The target was a DUF3889 domain-containing protein from Bacillaceae. Its binding site combined a stretch of β-strand with a nearby helix and loop, and the binder was an antibody Fv made of a VH and a VL chain.

Target sequence: MKKLLLCLTLTFISFTNLAWFSPAHAVESREPAYAKWGKLAMQKTKEKYPKAAIYDYLHVKREQQGNMSKETFKLWLNENNQKFTVIVSIEFNTSSEAVSKISFKEE

Starting Fv: VH: EVQLVESGAEVKKPGSSVKVSCKASGGTFSNLYVSWVRQAPGQGLEWMGRINRMLGTTRYAQKFQGRVTITADESTSTAYMELSSLRSEDTAVYYCARGPQDNSNGYMGYWGQGTTVTVSS VL: QSALTQPASVSGSLGQSVTISCTGTSSDIGRYGSVSWYQQHPGKAPNLMIYDTNRASGVSNRFSGSKSGNTASLTISGLQAEDEADYYCSSLTSNNIVVFGGGTKLTVL

Backbone model:
Amino acid sequence: MKKLLLCLTLTFISFTNLAWFSPAHAVESREPAYAKWGKLAMQKTKEKYPKAAIYDYLHVKREQQGNMSKETFKLWLNENNQKFTVIVSIEFNTSSEAVSKISFKEE
Amino acid sequence: EVQLVESGAEVKKPGSSVKVSCKASGGTFSNLYVSWVRQAPGQGLEWMGRINRMLGTTRYAQKFQGRVTITADESTSTAYMELSSLRSEDTAVYYCARGPQDNSNGYMGYWGQGTTVTVSS
Amino acid sequence: QSALTQPASVSGSLGQSVTISCTGTSSDIGRYGSVSWYQQHPGKAPNLMIYDTNRASGVSNRFSGSKSGNTASLTISGLQAEDEADYYCSSLTSNNIVVFGGGTKLTVL
Repeated sequence: MKKLLLCLTLTFISFTNLAWFSPAHAVESREPAYAKWGKLAMQKTKEKYPKAAIYDYLHVKREQQGNMSKETFKLWLNENNQKFTVIVSIEFNTSSEAVSKISFKEE
Repeated sequence: EVQLVESGAEVKKPGSSVKVSCKASGGTFSNLYVSWVRQAPGQGLEWMGRINRMLGTTRYAQKFQGRVTITADESTSTAYMELSSLRSEDTAVYYCARGPQDNSNGYMGYWGQGTTVTVSS
Repeated sequence: QSALTQPASVSGSLGQSVTISCTGTSSDIGRYGSVSWYQQHPGKAPNLMIYDTNRASGVSNRFSGSKSGNTASLTISGLQAEDEADYYCSSLTSNNIVVFGGGTKLTVL
């Protein structure tokens, strides 16, 4: 069940997104900083909740405090017909973009 | 520069359906979301829904739930909005829109010119 | 009918500043609401001015947006004749749906 769901999720993301976004020509090398963080948030959420399907997502905000930035996302998950949301925060150095912390909070 | 080109004006009878197209010109859809917004004559903007092209999922305003279907065809860089069971109050200009970036959050940075749909008996 | 409340009209003289308010519920704006502002001239499609507190590309620095609690504000400084238009706030709510305000007609005197 877990591996089958993960395979289906990876195949769906790869098939649907790569099918029409493999030449995602506008964003691969020049995408906005928070767009790449959204992709990372989805990846890390899938790693933490491997049985869940992500069915929607929202960029909440970007904040800067000193030389650190924080991107916040809300993800909608469905695990075995139980729907829930997770707030994903990614903290990173503003200049280097080196990630220092990724945190999750279920709502 | 990508431009959104919508299909031409439509005159419809009550009870029928309309399907409006929105084609990316000069490029492809590059954003995750394509949104649809309408505006009745002399009225404000009304969000109908959007499609998340990466996940293949849709969200609709409650008012249109059950009557609206939003789709995308990546091979032609075209999004569609179909509204069924038309009524006179559905007479409006229908806009497609997309954000300036992958993570637009429903920001509508690029708009089609609008499609006038007139529903009259 | 509008989920977000805007004044129906505001006015200001050339060179002055005006502020347009946009108030919603905690779920619509306050907690996670992502507010944007659109300008619409008669017969034209809307044009994005502000998303959150950022100006859209090509938008004059006379336009600024802010948010406090359940209220977002659009401020236009140094009013010019071409600023006369309808202005809509919009929020991407915590439930990932979009709502609009009823619109504000700005008259430049």

Numbering ran sequentially along each chain rather than by an antibody scheme, and residues without a VH or VL label belong to the target. All structures here were predictions, and each effect on binding was computed from the modelled interface rather than measured.

The starting Fv gathered mainly around the target strand from Tyr55 to Val60, while also reaching Pro32 in the loop and Tyr34 and Met42 in the helix. Each design was compared with the parent sequence, meaning the best one up to that point.

The first design swapped VH Asn105 to Ile in CDR-H3, and predicted binding was weaker. The asparagine had rested against Leu58 and His59 and hydrogen-bonded to the His59 backbone. Isoleucine has a branched hydrocarbon side chain with no polar group, so it plausibly made a poor partner for exposed backbone. The new complex could not be modelled reliably, however, which left that explanation uncertain. The swap was dropped.

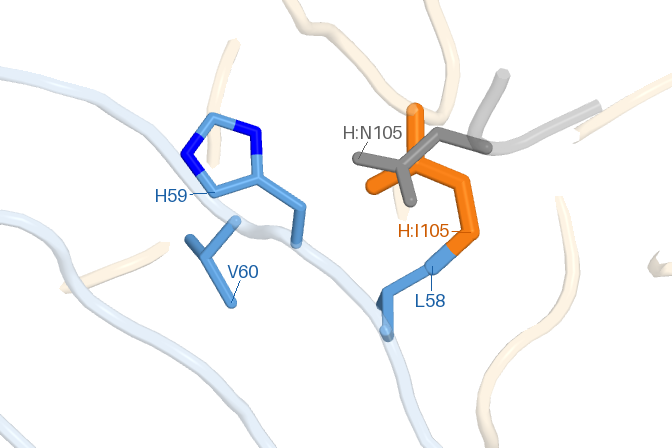
VH Asn105 to Ile, with the old side chain in gray, the new one in orange, and target Leu58, His59 and Val60 in blue. Here and below, any dashes link polar atoms that lie close in one sampled model; the text counts only contacts that most of the models share.

Swapping VH Tyr33 to Asp in CDR-H1 was favored by the calculation. The tyrosine had hydrogen-bonded to the backbone of Tyr57, whereas the shorter aspartate only grazed that residue. The Fv shifted, bringing VH Asn52 against Tyr57 as VH Leu32 left it, and the backbone of VL Ser94 lost its bond to Lys74. Since the aspartate itself did little, the benefit may have come from the new seating allowed by removing a bulky ring. This design became the parent sequence.

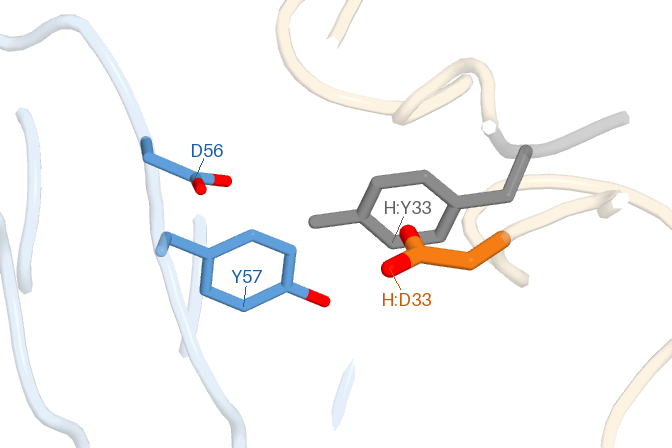
VH Tyr33 to Asp, beside target Asp56 and Tyr57.

Next door, VH Leu32 to Tyr was predicted to boost binding greatly. Leucine had packed only against Pro32. Tyrosine lay along Arg30, Glu31 and Pro32 and hydrogen-bonded to the Arg30 backbone, suggesting that a broad ring with a polar tip suited this loop. Around it, VH Asn31 met Pro32, VH Met54 met Tyr34, and VH Gln101 formed a backbone-to-backbone bond with Ala33, although VL Tyr32 drew back from Val60. The swap was carried forward.

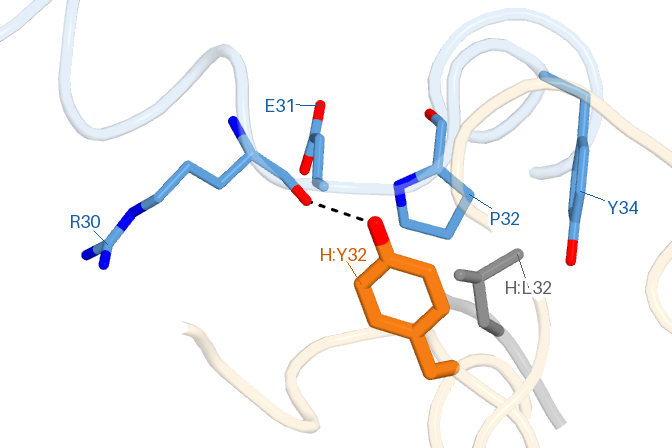
VH Leu32 to Tyr, with target Arg30, Glu31, Pro32 and Tyr34.

For VH Asn103 to Thr together with VL Ile97 to Leu, the predicted effect was positive. Both residues at VH 103 only brushed Tyr34 and His59, and neither residue at VL 97, in CDR-L3, held a lasting contact. The differences lay elsewhere: VH Asp33 gained a hydrogen bond to Tyr57 and VH Ser104 settled against His59, while VH Met54 left Tyr34. An indirect adjustment of the loops was possible, but neither swap could be credited alone. Both entered the parent sequence.

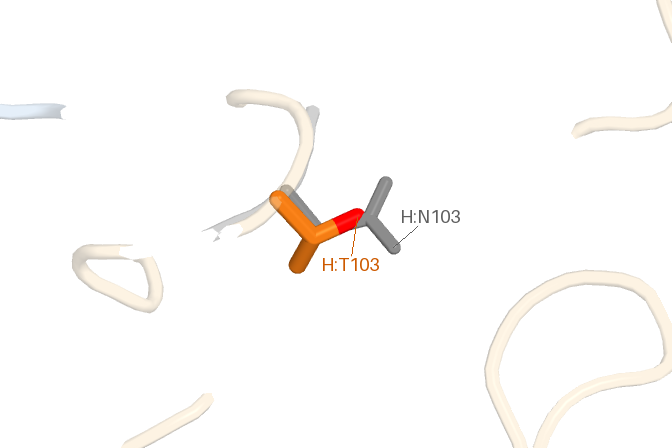
VH Asn103 to Thr, with no target residue near enough to be drawn.

Combining VH Tyr32 to Arg with VH Thr103 to Leu was strongly disfavored by the calculation. Arginine kept the bond to the Arg30 backbone and the contact with Pro32 but no longer covered Glu31, and leucine scarcely reached Tyr34. The Fv moved, picking up contacts with Ser29, Tyr34 and Tyr55 while losing those of VH Asn31 with Pro32, VH Asp33 with Tyr57 and VH Met54 with Gly38. A flexible arginine may have been a poor substitute for the ring, though the leucine could also have contributed. Neither was kept.

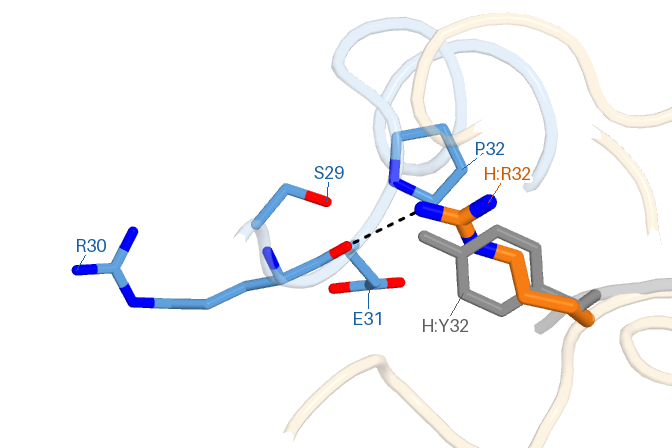
VH Tyr32 to Arg near target Ser29, Arg30, Glu31 and Pro32, with the old binder overlaid on the new pose.

When VH Tyr32 to Leu restored the starting residue, predicted binding was much weaker. Leucine held on to Pro32 but gave up Glu31 and the bond to the Arg30 backbone. VH Asp33 also lost its bond to Tyr57, and a new contact between VH Arg59 and Tyr55 did not compensate. This exchange had now been tested alone in both directions, and both comparisons strongly favored tyrosine, which stayed.

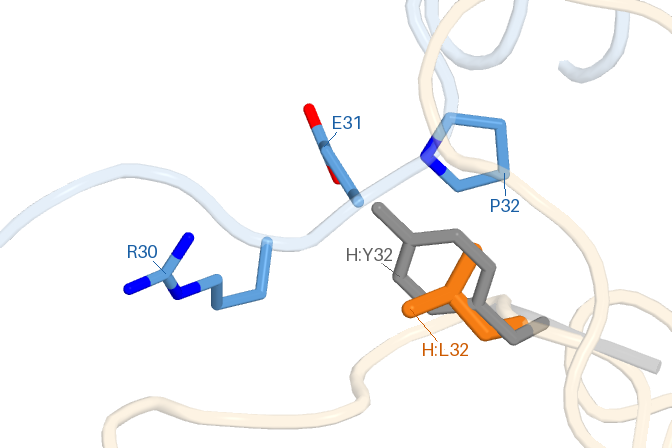
VH Tyr32 to Leu, facing target Arg30, Glu31 and Pro32.

In CDR-L3, VL Asn95 to Val left predicted binding about the same. Amide and hydrocarbon alike only skimmed Asp56 and Trp76, so polarity seemed to matter little here. VH Tyr32 gained packing with Arg30 and VH Arg59 with Tyr55, while the bond from VH Asp33 to Tyr57 disappeared, a sign that this bond could be lost without a net penalty. The parent sequence was retained.

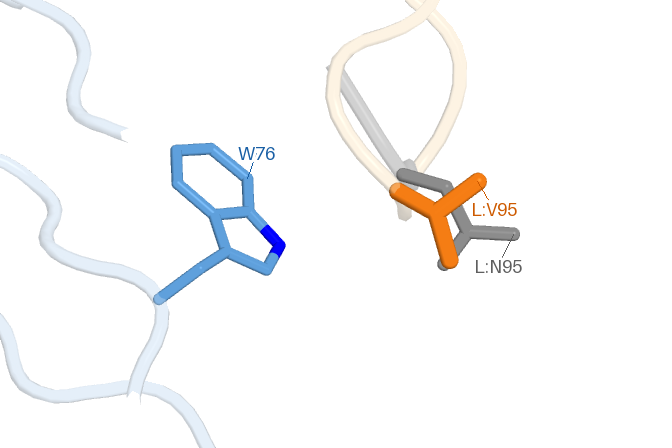
VL Asn95 to Val, next to target Trp76.

A design pairing VH Gly26 to Ala with VH Tyr32 to Gly was predicted to destabilize the complex severely. VH Gly26 had been in marginal contact with Val27, and neither new residue engaged the target steadily. The tyrosine's hold on Arg30 through Pro32 vanished, along with the contacts of VH Asn31 and the VH Asp33 bond, although VH Thr103 and VH Ser104 found new contacts around Tyr34 and Tyr57. Losing the ring was the likelier cause, given the single swaps at VH 32, but a cost from alanine could not be excluded. Both swaps were discarded.

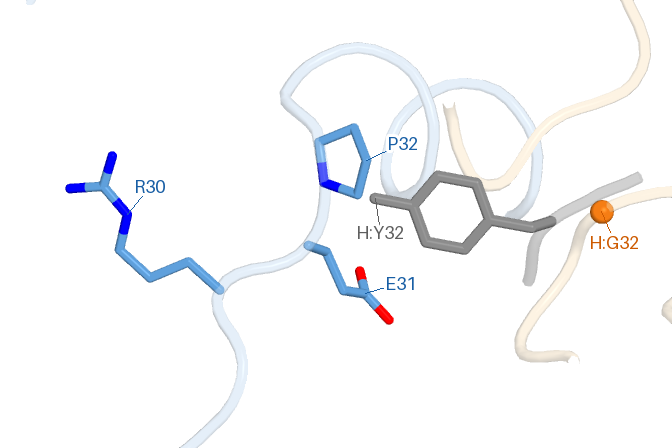
VH Tyr32 to Gly, with target Arg30, Glu31 and Pro32.

The predicted effect of VH Ser104 to Gly in CDR-H3 was neutral. Serine had leaned on His59 and hydrogen-bonded to both its backbone and its side chain, while glycine made only glancing contact with Tyr34 and His59. The contacts did not explain why removing those bonds cost so little. Serine remained in the parent sequence.

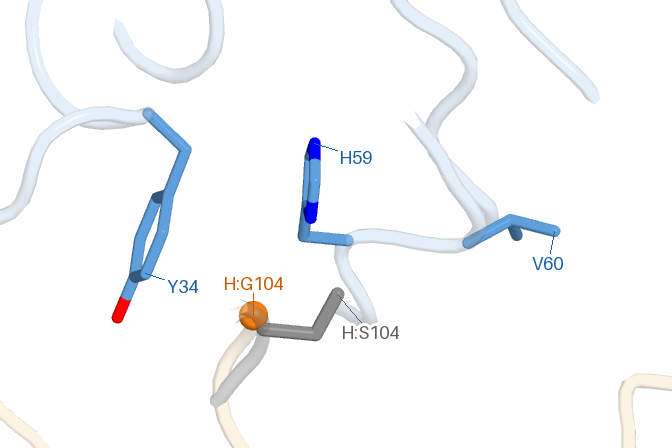
VH Ser104 to Gly, near target Tyr34, His59 and Val60.

Together, VH Gln101 to Tyr and VL Tyr32 to Leu were neither favored nor disfavored by the calculation. The new CDR-H3 tyrosine gave up glutamine's bond to the Glu31 backbone, but spread across Arg30 through Ala33 and preserved the backbone pairing with Ala33. In CDR-L1, leucine lost the faint contacts of VL Tyr32 with Val60, Lys74, Ile87 and Glu107. Elsewhere, VH Met54 regained Tyr34, while the VH Asp33 bond and the packing of VH Ser104 lapsed. Gains and losses may have cancelled, and the pair was not adopted.

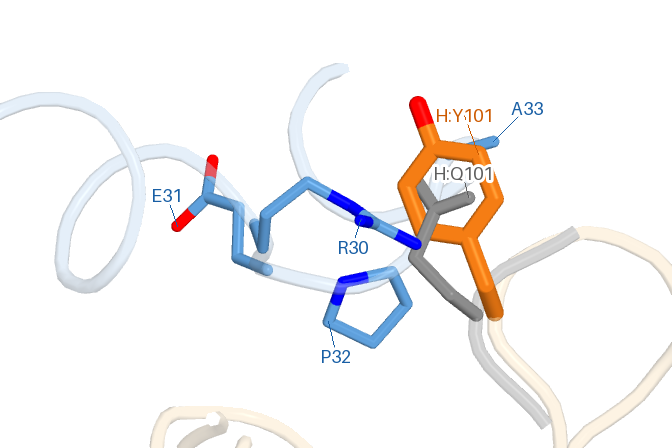
VH Gln101 to Tyr, alongside target Arg30, Glu31, Pro32 and Ala33.

On its own, VL Tyr32 to Asp made no appreciable difference to predicted binding. Aspartate replaced the ring's peripheral contacts with a salt bridge to Lys61, and another bridge appeared between VH Arg98 and Glu28. Charge pairs at the rim of an interface often return little more than they cost in lost hydration, which may have been the case here. The parent sequence stood.

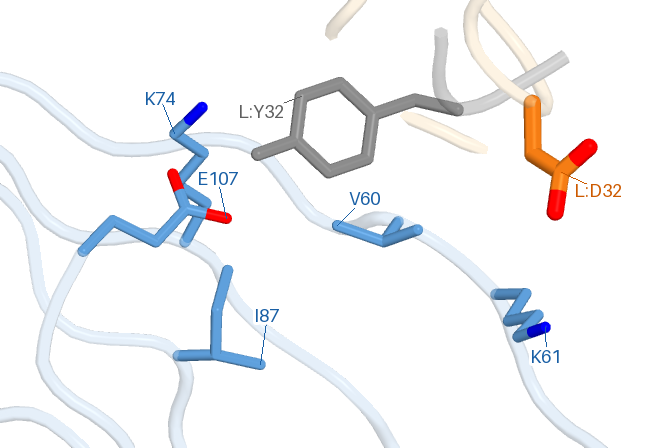
VL Tyr32 to Asp, among target Val60, Lys61, Lys74, Ile87 and Glu107.

Swapping VL Asn96 to Trp in CDR-L3 was predicted to diminish binding sharply. Asparagine had hydrogen-bonded to Asp56 and the Tyr57 backbone while fitting against Asp56 and Trp76. Tryptophan exchanged all of this for packing against Leu58. The Fv shifted, and VH Asn31, VH Tyr32 and VH Asp33 each lost a hydrogen bond. The large indole probably could not fit a polar niche suited to a small amide, so the disturbance spread to the other chain. Asparagine was kept.

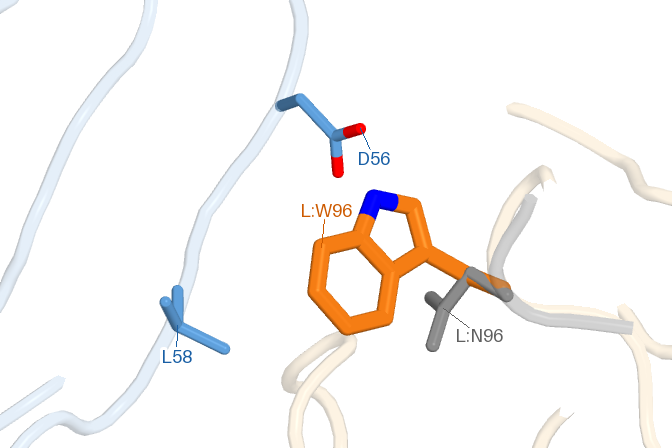
VL Asn96 to Trp near target Asp56 and Leu58, with the old binder superposed on the new pose.

With VH Thr28 to His and VH Gln101 to Leu, the predicted effect was strongly negative. Threonine had packed against Glu28, whereas histidine merely brushed Role-free Arg30. Leucine hardly reached Pro32 and made neither of glutamine's bonds to the Glu31 and Ala33 backbone. VH Tyr32 moved its bond from the backbone of Arg30 to that of Glu31, and VH Asp33 and VH Ser104 lost contacts as well. Both swaps appeared to loosen the hold around the target loop, so their shares could not be separated. Neither was carried forward.

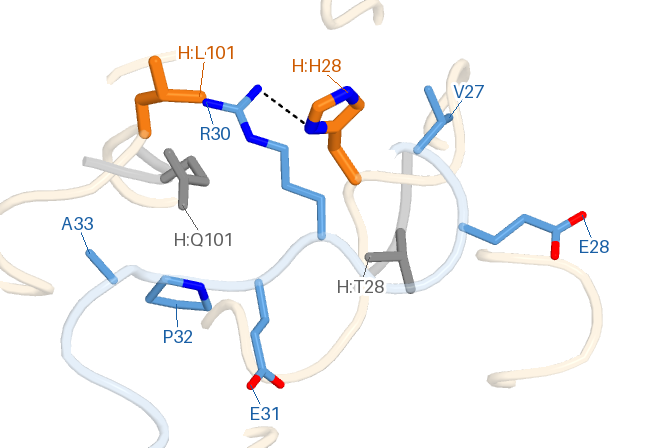
VH Gln101 to Leu and VH Thr28 to His, with target Val27, Glu28 and Arg30 through Ala33.

In CDR-H2, VH Arg59 to Lys was disfavored by the calculation. Lysine preserved the salt bridge to Asp56 but not arginine's packing against it, and the VH Asp33 bond to Tyr57 was lost. Positive charge alone seemed insufficient, perhaps because the flat guanidinium group offered more contact surface than lysine's amine. Arginine stayed.

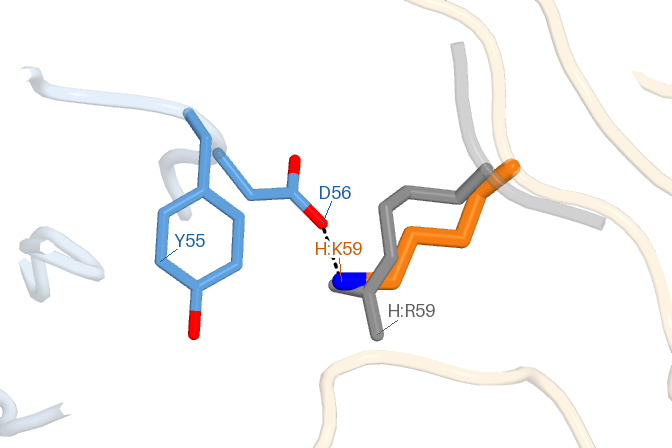
VH Arg59 to Lys, beside target Tyr55 and Asp56.

Predicted binding was weaker after VH Asn105 to Gln. In the parent sequence, asparagine nestled among Tyr34, Tyr57 and Leu58 and bonded to the backbone of Tyr57 and His59. Glutamine, one methylene longer, bonded farther along the strand at His59 and Val60 and packed only against Leu58. VH Met54 gained Tyr34, while VH Asp33 lost its bond. Taken with the isoleucine design, this suggested that the position needed both polarity and a short reach, and asparagine was retained.

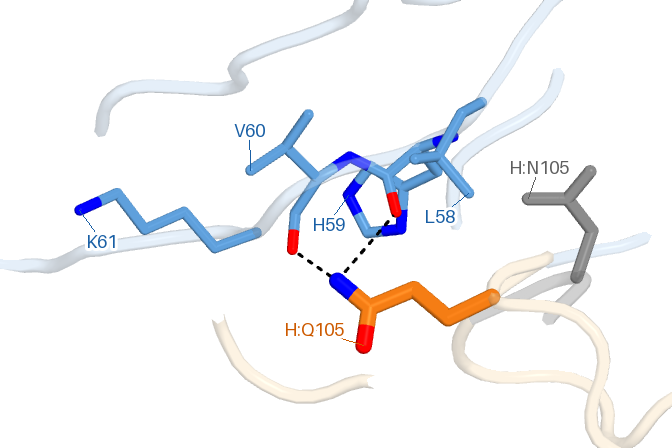
VH Asn105 to Gln along target Leu58, His59, Val60 and Lys61, with the old binder overlaid on the new pose.

The calculation was indifferent to VL Tyr32 to Phe. Without the hydroxyl, the ring's loose contacts with Val60, Lys74, Ile87 and Glu107 dwindled to a slight touch on Lys74. This agreed with the aspartate design in suggesting a tolerant position at the edge of the site. The swap was not taken up.

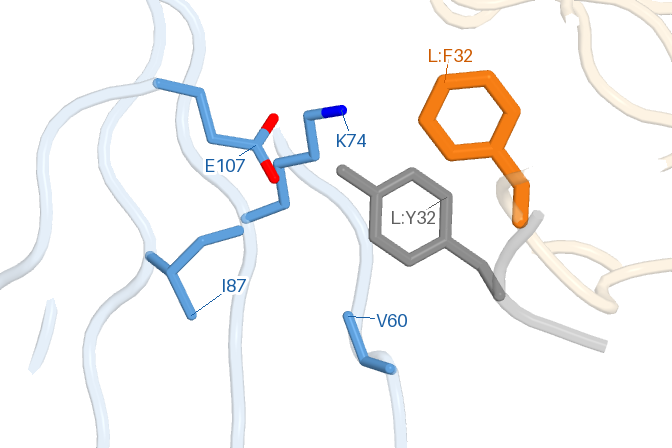
VL Tyr32 to Phe, with target Val60, Lys74, Ile87 and Glu107.

Swapping VH Asp102 to Ile in CDR-H3 was predicted to destabilize the complex greatly. Aspartate had only grazed Ala33, while isoleucine packed against Gly38 in the helix and the Fv moved. VH Arg59, VH Thr103 and VH Ser104 gained contacts, but VH Asn31 lost Glu31 and Pro32, and VH Tyr32 lost its bond to the Arg30 backbone. The hydrophobic side chain may have encouraged a pose that drew CDR-H1 off the target loop. Aspartate was kept.

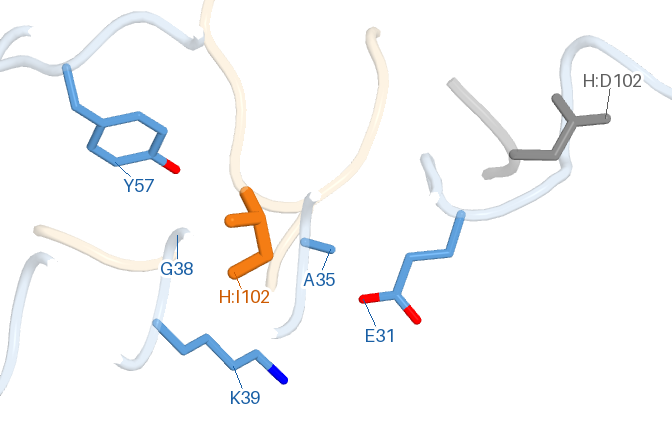
VH Asp102 to Ile near target Glu31, Ala35, Gly38, Lys39 and Tyr57, with the old binder superposed on the new pose.

After VH Thr103 to Ser, predicted binding was essentially unchanged. Both small hydroxyl-bearing residues sat at the fringe of Tyr34 and His59, so threonine's methyl group apparently added little. The parent sequence kept threonine.

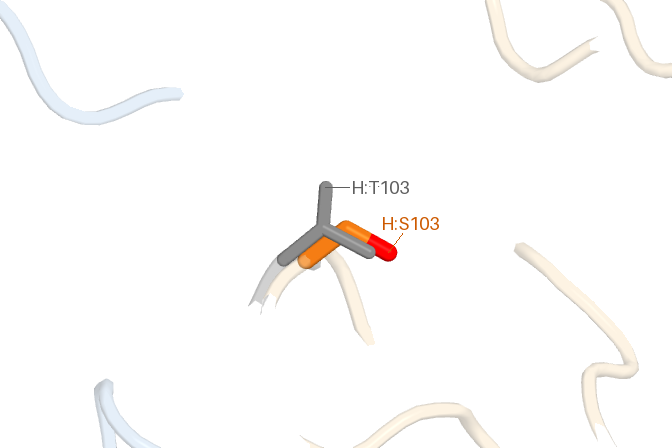
VH Thr103 to Ser, with no target residue close enough to show.

The best design overall carried VH Leu32 to Tyr, VH Tyr33 to Asp, VH Asn103 to Thr and VL Ile97 to Leu. Its predicted binding was much stronger than that of the start, and its interface was modelled with confidence.

Final Fv: VH: EVQLVESGAEVKKPGSSVKVSCKASGGTFSNYDVSWVRQAPGQGLEWMGRINRMLGTTRYAQKFQGRVTITADESTSTAYMELSSLRSEDTAVYYCARGPQDTSNGYMGYWGQGTTVTVSS VL: QSALTQPASVSGSLGQSVTISCTGTSSDIGRYGSVSWYQQHPGKAPNLMIYDTNRASGVSNRFSGSKSGNTASLTISGLQAEDEADYYCSSLTSNNLVVFGGGTKLTVL

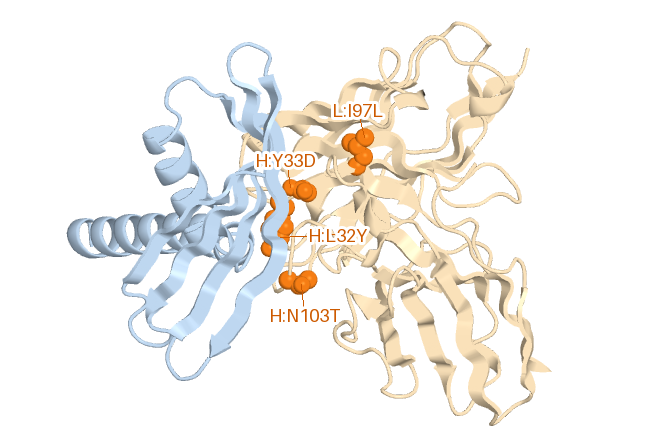
The whole final complex, with the target in pale blue, the binder in pale orange, and side chains that differ from the start as orange spheres.

The predictions favored a binder that held the target's loop and strand at once, often through their backbone. On the loop from Arg30 to Ala33, the clearest preference was for tyrosine at VH 32, supplying both a ring and a hydrogen bond. It was supported by VH Asn31 and by the backbone pairing of VH 101 with Ala33. Beside it, a small aspartate was preferred to tyrosine at VH 33.

Along the strand, the calculation favored short amides at VH 105 and VL 96, and arginine over lysine at VH 59, opposite Asp56. The final model also placed VH Met54 and VH Leu55 against Met42 and Tyr57, VH Thr57 against Tyr55 and VL Leu92 against Leu58, with salt bridges from VH Arg50 to Asp56 and VL Arg31 to Glu107, although none of these positions was varied.

VL 32, VL 95 and VH 104 tolerated the swaps tried, and VH 103 accepted serine as readily as threonine. The predictions argued against removing the ring at VH 32, enlarging either strand-binding asparagine or making it hydrophobic, and placing isoleucine at VH 102. An added contact or salt bridge was no guarantee of stronger predicted binding, especially when the hold on the target loop was given up for it.